The target is an Lrp/AsnC family transcriptional regulator from Tateyamaria sp., possibly just one domain: MSTCVFIQIRCRPGTTYKVAEEITLREIHSELYSTSGAYDLLMKLYVPADQDVGKFINEHLLDIDGIERSMTTMTFKVF

The starting binder is a nanobody: QVQLVESGGGLVQAGGSLRLSCAASGSNFIIELMGWYRQAPGKQRELVAVIYSSGRIKYADSVEGRSTISSDNAKNTVYLQLSSLKPEDTAVYYCNANGRDGPLSLEVYRYWGQGTQVTVSS

Backbone model:
Amino acid sequence: MSTCVFIQIRCRPGTTYKVAEEITLREIHSELYSTSGAYDLLMKLYVPADQDVGKFINEHLLDIDGIERSMTTMTFKVF
Amino acid sequence: QVQLVESGGGLVQAGGSLRLSCAASGSNFIIELMGWYRQAPGKQRELVAVIYSSGRIKYADSVEGRSTISSDNAKNTVYLQLSSLKPEDTAVYYCNANGRDGPLSLEVYRYWGQGTQVTVSS
């Protein structure tokens, strides 16, 4: 059983494609989109239910140099 | 808000060592990671080492075996010990902290220091 999580990512100007490439190389996402608005990328990922979601994201995502801020949305139920 | 104060940079001969320090200050800020990145002239900024709030550590391949990152949690300070320095280690070293404005905040922000120059002469 896994927890579905969405993460909106704001990138340093000019780095969005580099950040997306790095996320892809790490193979942590289910889906990754470029978006308009206050954030540059929207990522969908699954975290194993026996793992801390915050720790997983911190250790697999947050060291990527182009990321300036991120917003995590937890989900509870799929309809 | 977090403020980062770096120290320890300078000029050193090849084969030498340096210890960089970075102290984070601010109230109601939950640090998720602290670390060091570097940027040589004409190059992209690259990760050197990070330490996560869990205590897990990650090193770039280029410095593994020649660097040690550590933290003093009582002082919100991270240290980077560099040894066996080479001219290609010459760069501006930036301290970084990522964190949240409290335990319930869902948004993580990245903060940077102003950088400290490390110059390794042959």

The site spans the target's helical N58 and E59, a loop from L62 to I67, and a strand from E68 to T72. The binder's CDR3 pairs with the strand, while CDR2 meets the helix and the loop's D63. Numbering runs sequentially along each chain, not by an antibody scheme. Changes are always in the binder, and the residues they touch are the target's. Every structure and outcome here is computed, not measured.

## Trial 1: CDR2 and CDR3

What happens with R56E, L106Y and E107I? The binder's R56 rests against the target's E59, L106 and E107 both contact M71, and E107 hydrogen-bonds to Y39.

The modelled interaction gets much weaker, and no reliable pose emerges. A glutamate beside E59 may be repelled, though any of these changes could contribute.

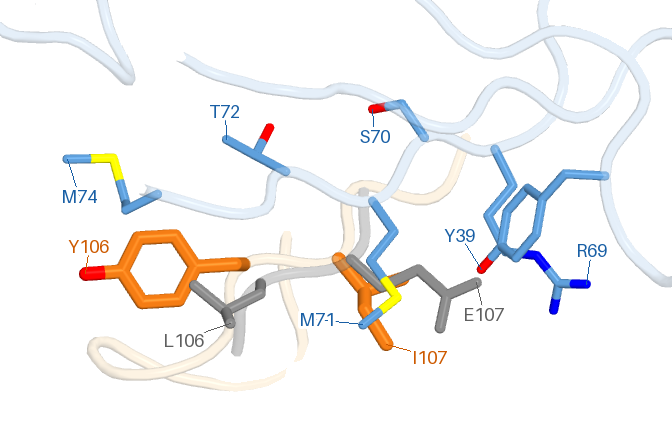
E107I and L106Y near the target's Y39, M71 and T72, with old side chains gray, new ones orange and target residues blue. Dashes in these pictures mark polar contacts in a single prediction; a bond that most other predictions lack is treated as absent in the text.

## Trial 2: Two arginines

How do R56Y and R110D fare? R56 lies against E59, while R110 hydrogen-bonds to the target loop's backbone and pairs with E68.

The modelled interface deteriorates sharply, leaving the binder's placement uncertain. Aspartate cannot donate arginine's side-chain hydrogen bonds and probably suits this acidic patch poorly.

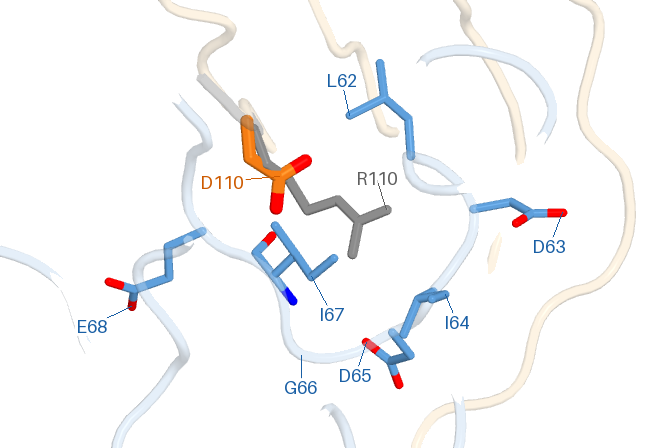
R110D beside the target's L62 to E68.

## Trial 3: Serine and proline

What about D101S and L106P in CDR3? D101 has no lasting target contact; L106 touches M71 and makes a backbone hydrogen bond with T72.

The modelled interaction gets stronger, and both changes carry forward. P106 keeps leucine's contacts, S101 stays clear, and the binder's W112 gains a hydrogen bond to E68. Proline may stiffen CDR3 usefully, but its effect is not isolated.

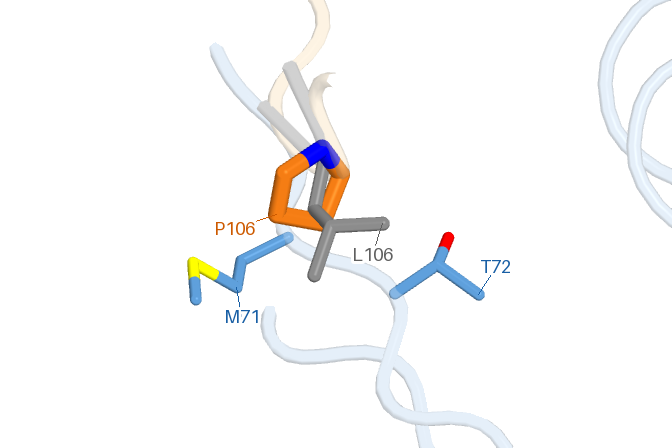
L106P beside the target's M71 and T72.

## Trial 4: CDR1 and CDR3

Where do L33R, Y109H and R110F lead? L33 touches L62 and D63, Y109 leans on R69, and R110 bonds to the loop's backbone.

A large deterioration of the modelled interface follows, with no dependable pose. Phenylalanine's inability to donate side-chain hydrogen bonds is one possible cause.

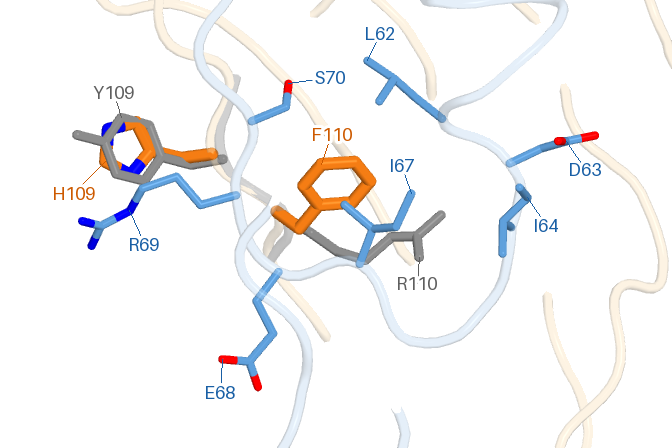
R110F and Y109H near the target's L62, D63, E68 and R69.

## Trial 5: Facing the loop

What if N98K accompanies R110F? Both original CDR3 residues hydrogen-bond to the backbone of the target's L62.

The modelled interaction is far weaker, and the binder finds no convincing position. Lysine may be too long to replace asparagine, compounding the loss of arginine's bonds.

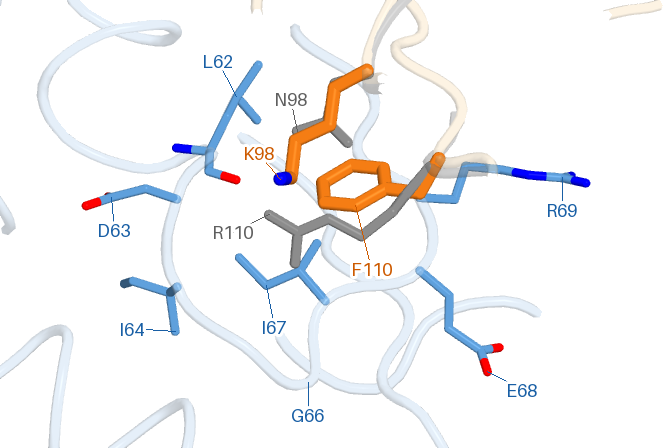
R110F and N98K near the target's L62, D63 and E68.

## Trial 6: Exchanging rings

How does the binder respond to Y52H and P106Y? Y52 in CDR2 covers N58 and E59, and P106 sits against M71.

The modelled interface deteriorates greatly, with no trustworthy pose to inspect. Histidine may cover the helix less well, or tyrosine may fit poorly at 106.

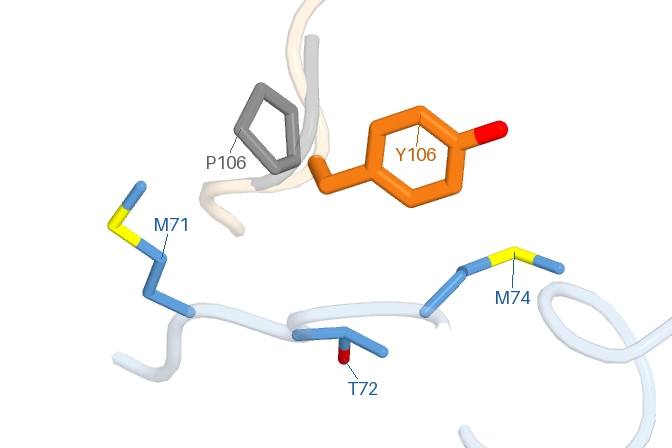
P106Y near the target's M71, T72 and M74.

## Trial 7: Positions 28, 30 and 99

What comes of N28S and I30V in CDR1, with G99V in CDR3? None of the original residues steadily touches the target.

The modelled interface improves, and all three changes are kept. The new residues also stay clear, and R110 even loses its bond to L62, so contacts do not explain the gain.

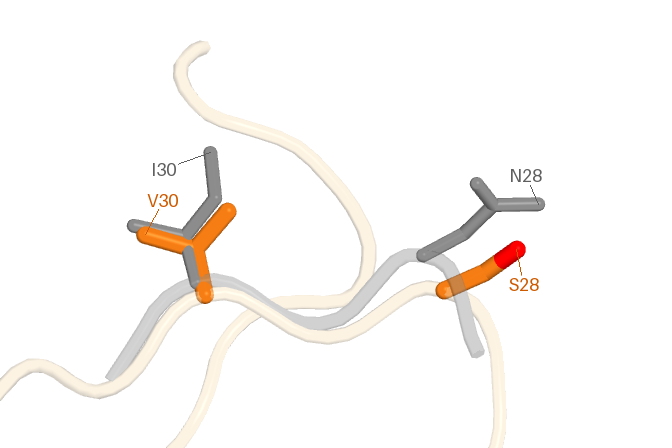
N28S and I30V, with no target residue close enough to draw.

## Trial 8: Two hydroxyls

And G102T with L104S, at CDR3 positions without lasting target contact?

Together they strengthen the modelled interaction and join the best design so far. Neither makes a steady contact; an effect on CDR3's shape is possible but unproven.

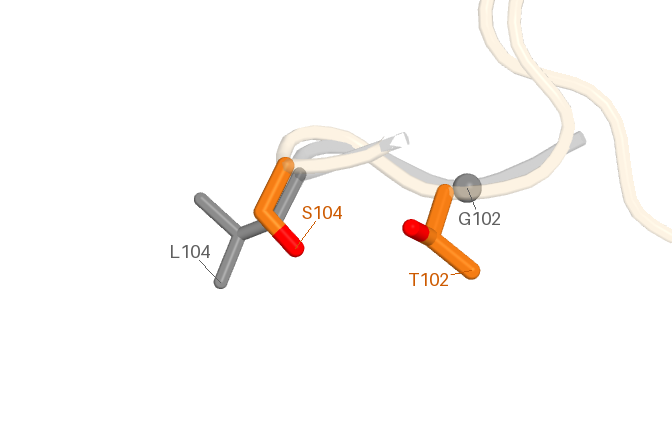
G102T and L104S, with no target residue near enough to show.

## Trial 9: Around L62

What do N98D and V108I do? N98 bonds to the backbone of the target's L62, while V108 touches its side chain and pairs with S70.

The modelled interaction gets weaker. I108 keeps valine's contacts, but D98 only grazes L62. The likely problem is that aspartate lacks asparagine's hydrogen-bond donor.

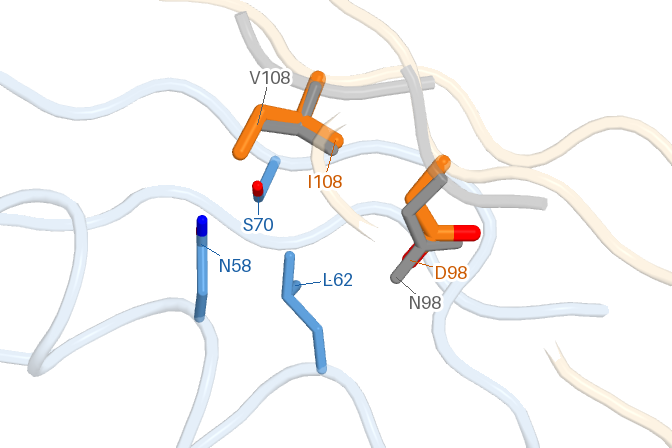
V108I and N98D near the target's N58, L62 and S70.

## Trial 10: All three CDRs

How about L33F, Y52I and P106R? L33 touches D63; Y52 covers N58 and E59 and hydrogen-bonds to D63; P106 meets M71 and T72.

The modelled interface deteriorates markedly. F33 adds contact with L62 and R106 bonds to T73, but I52 cannot bond to D63, and the binder's S54 loses its bond to E59. The CDR2 losses may outweigh the additions.

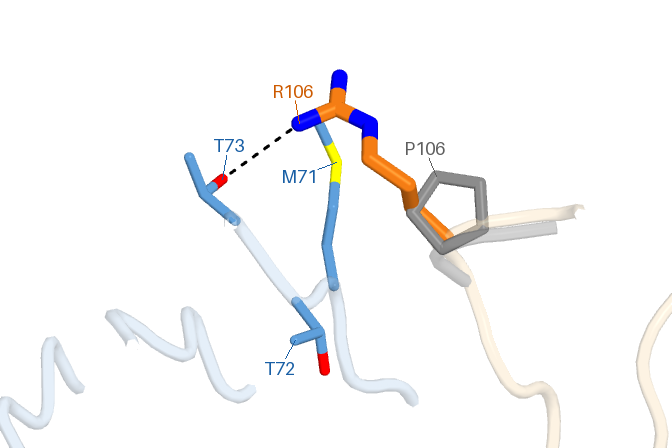
P106R beside the target's M71, T72 and T73.

## Trial 11: Isoleucine and histidine

What follows from R56I and R110H? R56 contacts E59, and R110 bonds to the backbones of D63, I64 and I67.

This pair weakens the modelled interaction. I56 scarcely reaches the helix, and H110 retains the I67 bond and E68 pairing but loses the bonds to D63 and I64. Losing positive charge near an acidic surface may also matter.

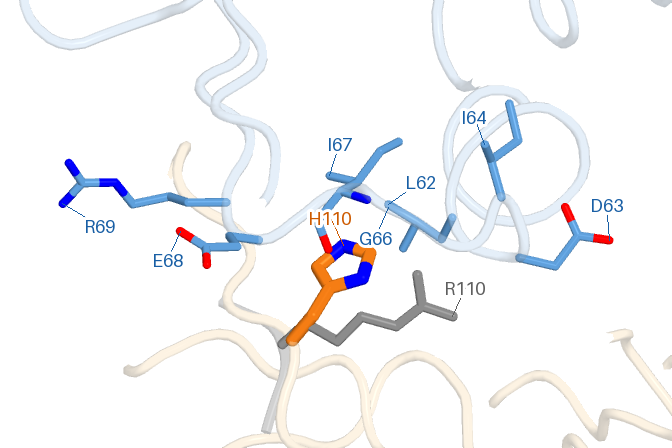
R110H beside the target's L62 to R69.

## Trial 12: Charges in CDR2

What is the effect of R56F and K58M? The binder's R56 touches E59, and its K58 forms a salt bridge with D63, though close to the target's positive R26.

The modelled interaction becomes much weaker, without a credible pose. Attraction to the acidic pair plausibly matters more than any repulsion from R26.

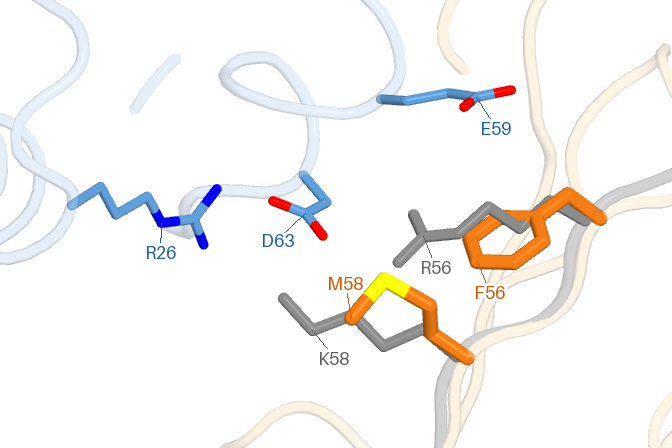
K58M and R56F laid onto the earlier design's pose, near the target's R26, E59 and D63.

## Trial 13: Two tyrosines

How do Y52Q and Y109E turn out? Y52 spans N58, E59 and D63, while Y109 rests on R69.

The result is a far weaker modelled interaction. Q52 bonds to N58's backbone but lets go of D63; E109 leaves R69 for a salt bridge with R10. These polar contacts apparently cannot replace what the tyrosines supply.

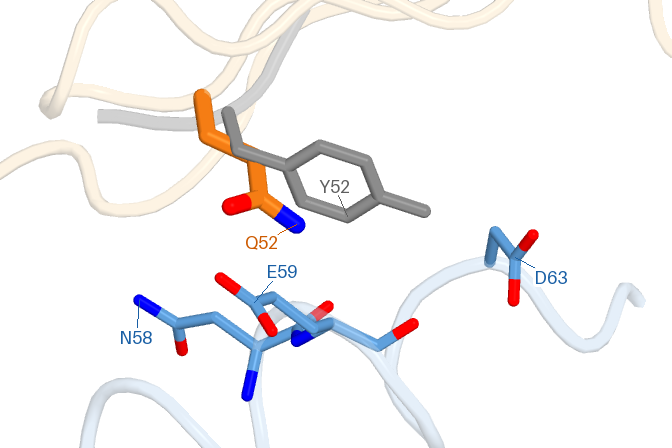
Y52Q beside the target's N58, E59 and D63.

## Trial 14: Positions 100 and 108

What happens with R100N and V108F? R100 just brushes the target's G54, and V108 sits against L62.

The modelled interface deteriorates severely. N100 has no steady contact, while F108 reaches further, to G54, I57 and N58. The binder's P106 loses M71 and its R110 loses D63, suggesting that the ring displaces neighbouring contacts.

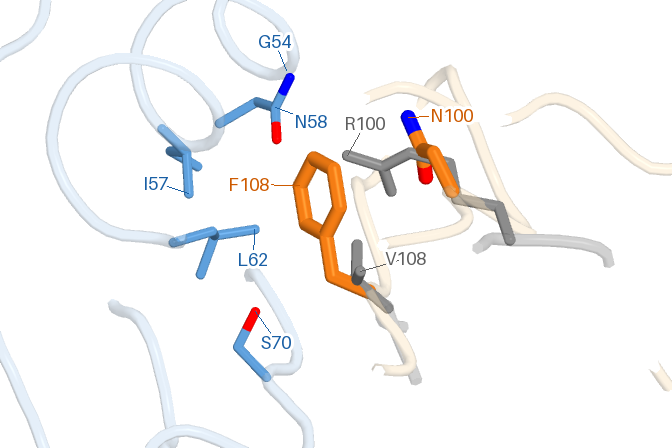
V108F and R100N near the target's G54, I57, N58, L62 and S70.

## Trial 15: Along the strand

Where do E107W and R110N leave the design? E107 touches M71, and R110 engages both the loop and E68.

The modelled interaction is essentially unchanged, and the pair is not adopted. N110 keeps only the E68 contacts, while W107 touches M71 and hydrogen-bonds to Y39. Tryptophan may offset a loss, or arginine's loop bonds may be less important than they look.

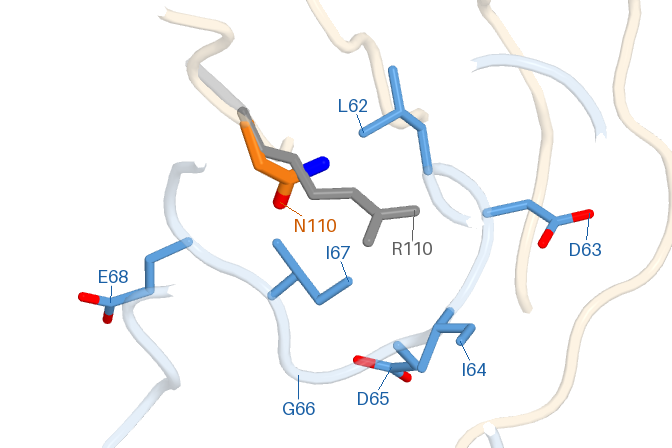
R110N beside the target's L62 to E68.

## Trial 16: Aspartate and asparagine

What if N98D comes with Y109N? N98 bonds to L62's backbone, and Y109 lies against R69.

The modelled interaction weakens greatly. D98 again loses its bond, and N109 hydrogen-bonds to R69 instead of packing against it. The drop exceeds that in trial 9, hinting that tyrosine's ring matters.

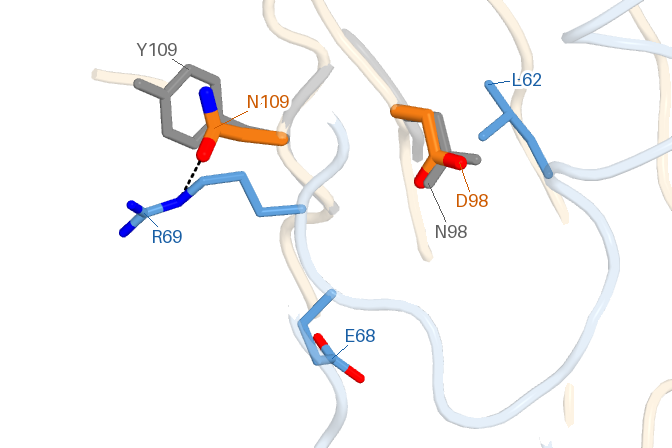
Y109N and N98D near the target's L62, E68 and R69.

## Trial 17: Helix and strand

How do S54E, V108T and Y109L fare? The binder's S54 hydrogen-bonds to E59, V108 meets L62 and S70, and Y109 contacts R69.

There is a steep deterioration in the modelled interface. T108 adds a bond to S70 and L109 still touches R69, but E54 lies close to the target's E59. Like-charge repulsion is a plausible contributor.

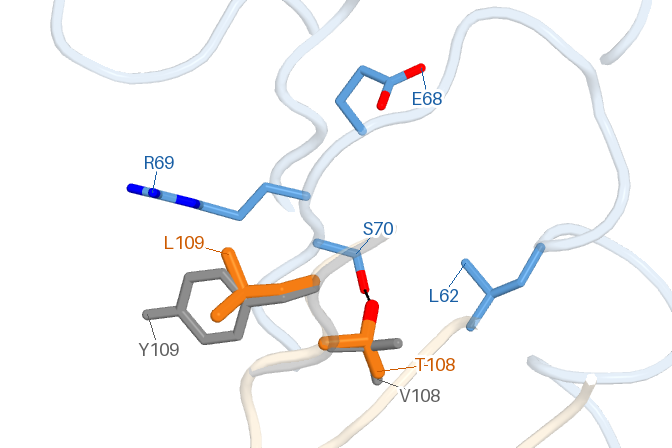
V108T and Y109L near the target's L62, R69 and S70.

## Trial 18: Positions 52, 106 and 107

What results from Y52T, P106G and E107K? Y52 covers the helix and bonds to D63; P106 and E107 flank M71.

The modelled interaction gets weaker. The binder adopts a different pose, with T52 on the target's L25, G106 bonded to Y33 and K107 against E31. Altering both contact regions together may destabilize the original arrangement.

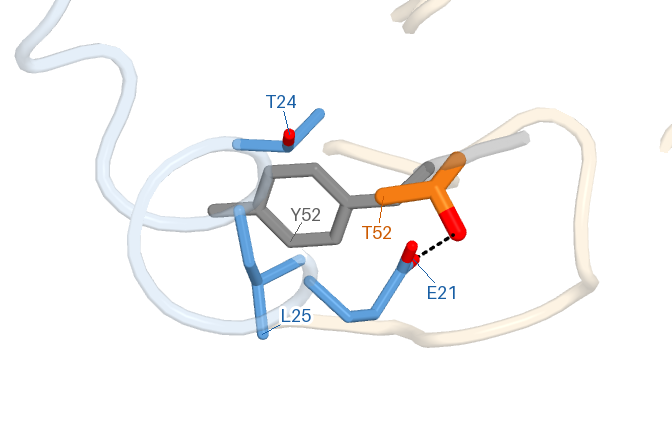
Y52T near the target's E21, T24 and L25, with the old binder laid onto the new pose.

## Trial 19: Threonines and phenylalanine

What about S53T, S54T and R110F? The binder's S53 skims N58, S54 bonds to E59, and R110 bonds to the loop's backbone.

The modelled interface deteriorates substantially. Both threonines preserve the serines' contacts. F110 keeps the E68 pairing but loses the loop bonds, and W112 loses its bond to E68. Phenylalanine is the likeliest cause, though it is never tested alone.

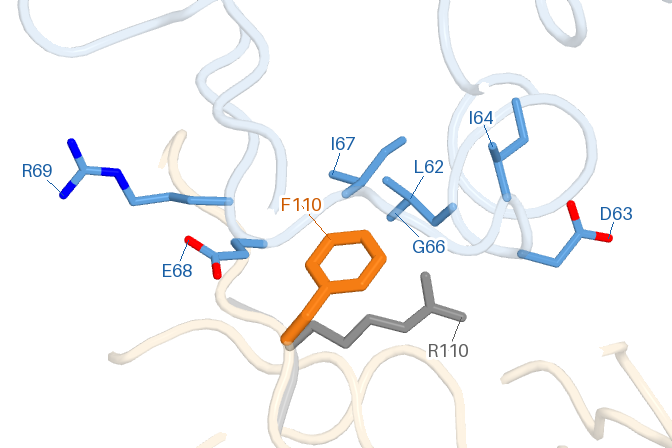
R110F beside the target's L62 to R69.

## What this target wants

The best design overall comes from trial 8 and carries N28S, I30V, G99V, D101S, G102T, L104S and L106P. Its modelled interaction is much stronger than the starting one, and its interface is confidently predicted: QVQLVESGGGLVQAGGSLRLSCAASGSSFVIELMGWYRQAPGKQRELVAVIYSSGRIKYADSVEGRSTISSDNAKNTVYLQLSSLKPEDTAVYYCNANVRSTPSSPEVYRYWGQGTQVTVSS

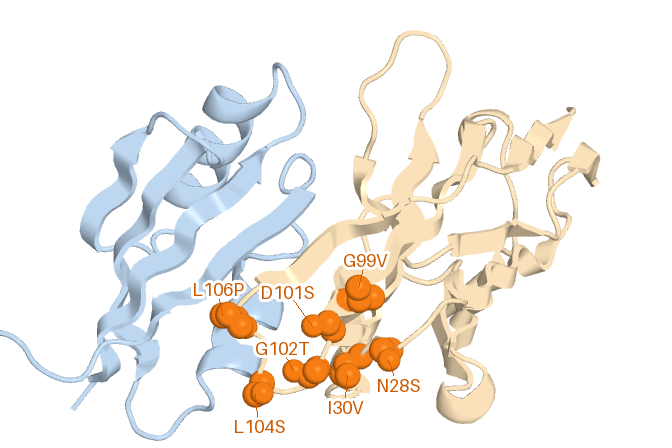
The final complex, with the target pale blue, the binder pale orange and side chains that differ from the start as orange spheres.

The predictions favor a CDR3 whose backbone pairs with the target's E68, S70 and T72. Along it they favor proline at 106, compact valine at 108 against L62, and tyrosine at 109 against R69. Asparagine at 98 and arginine at 110 donate hydrogen bonds to the target loop, although asparagine at 110 is tolerated alongside tryptophan at 107.

For the target's acidic E59 and D63, they favor tyrosine at 52, a small hydroxyl side chain at 54, and positive charges at 56 and 58. The framework's Y37 and R45 engage D63 and D65, but remain untested.

Changes always come in groups, so single-position lessons are inferences. The predictions disfavor acidic residues at 54, 56, 98 and 110, and bulky rings at 106, 108 and 110. They reward keeping the existing contacts while varying nearby CDR positions that do not touch the target.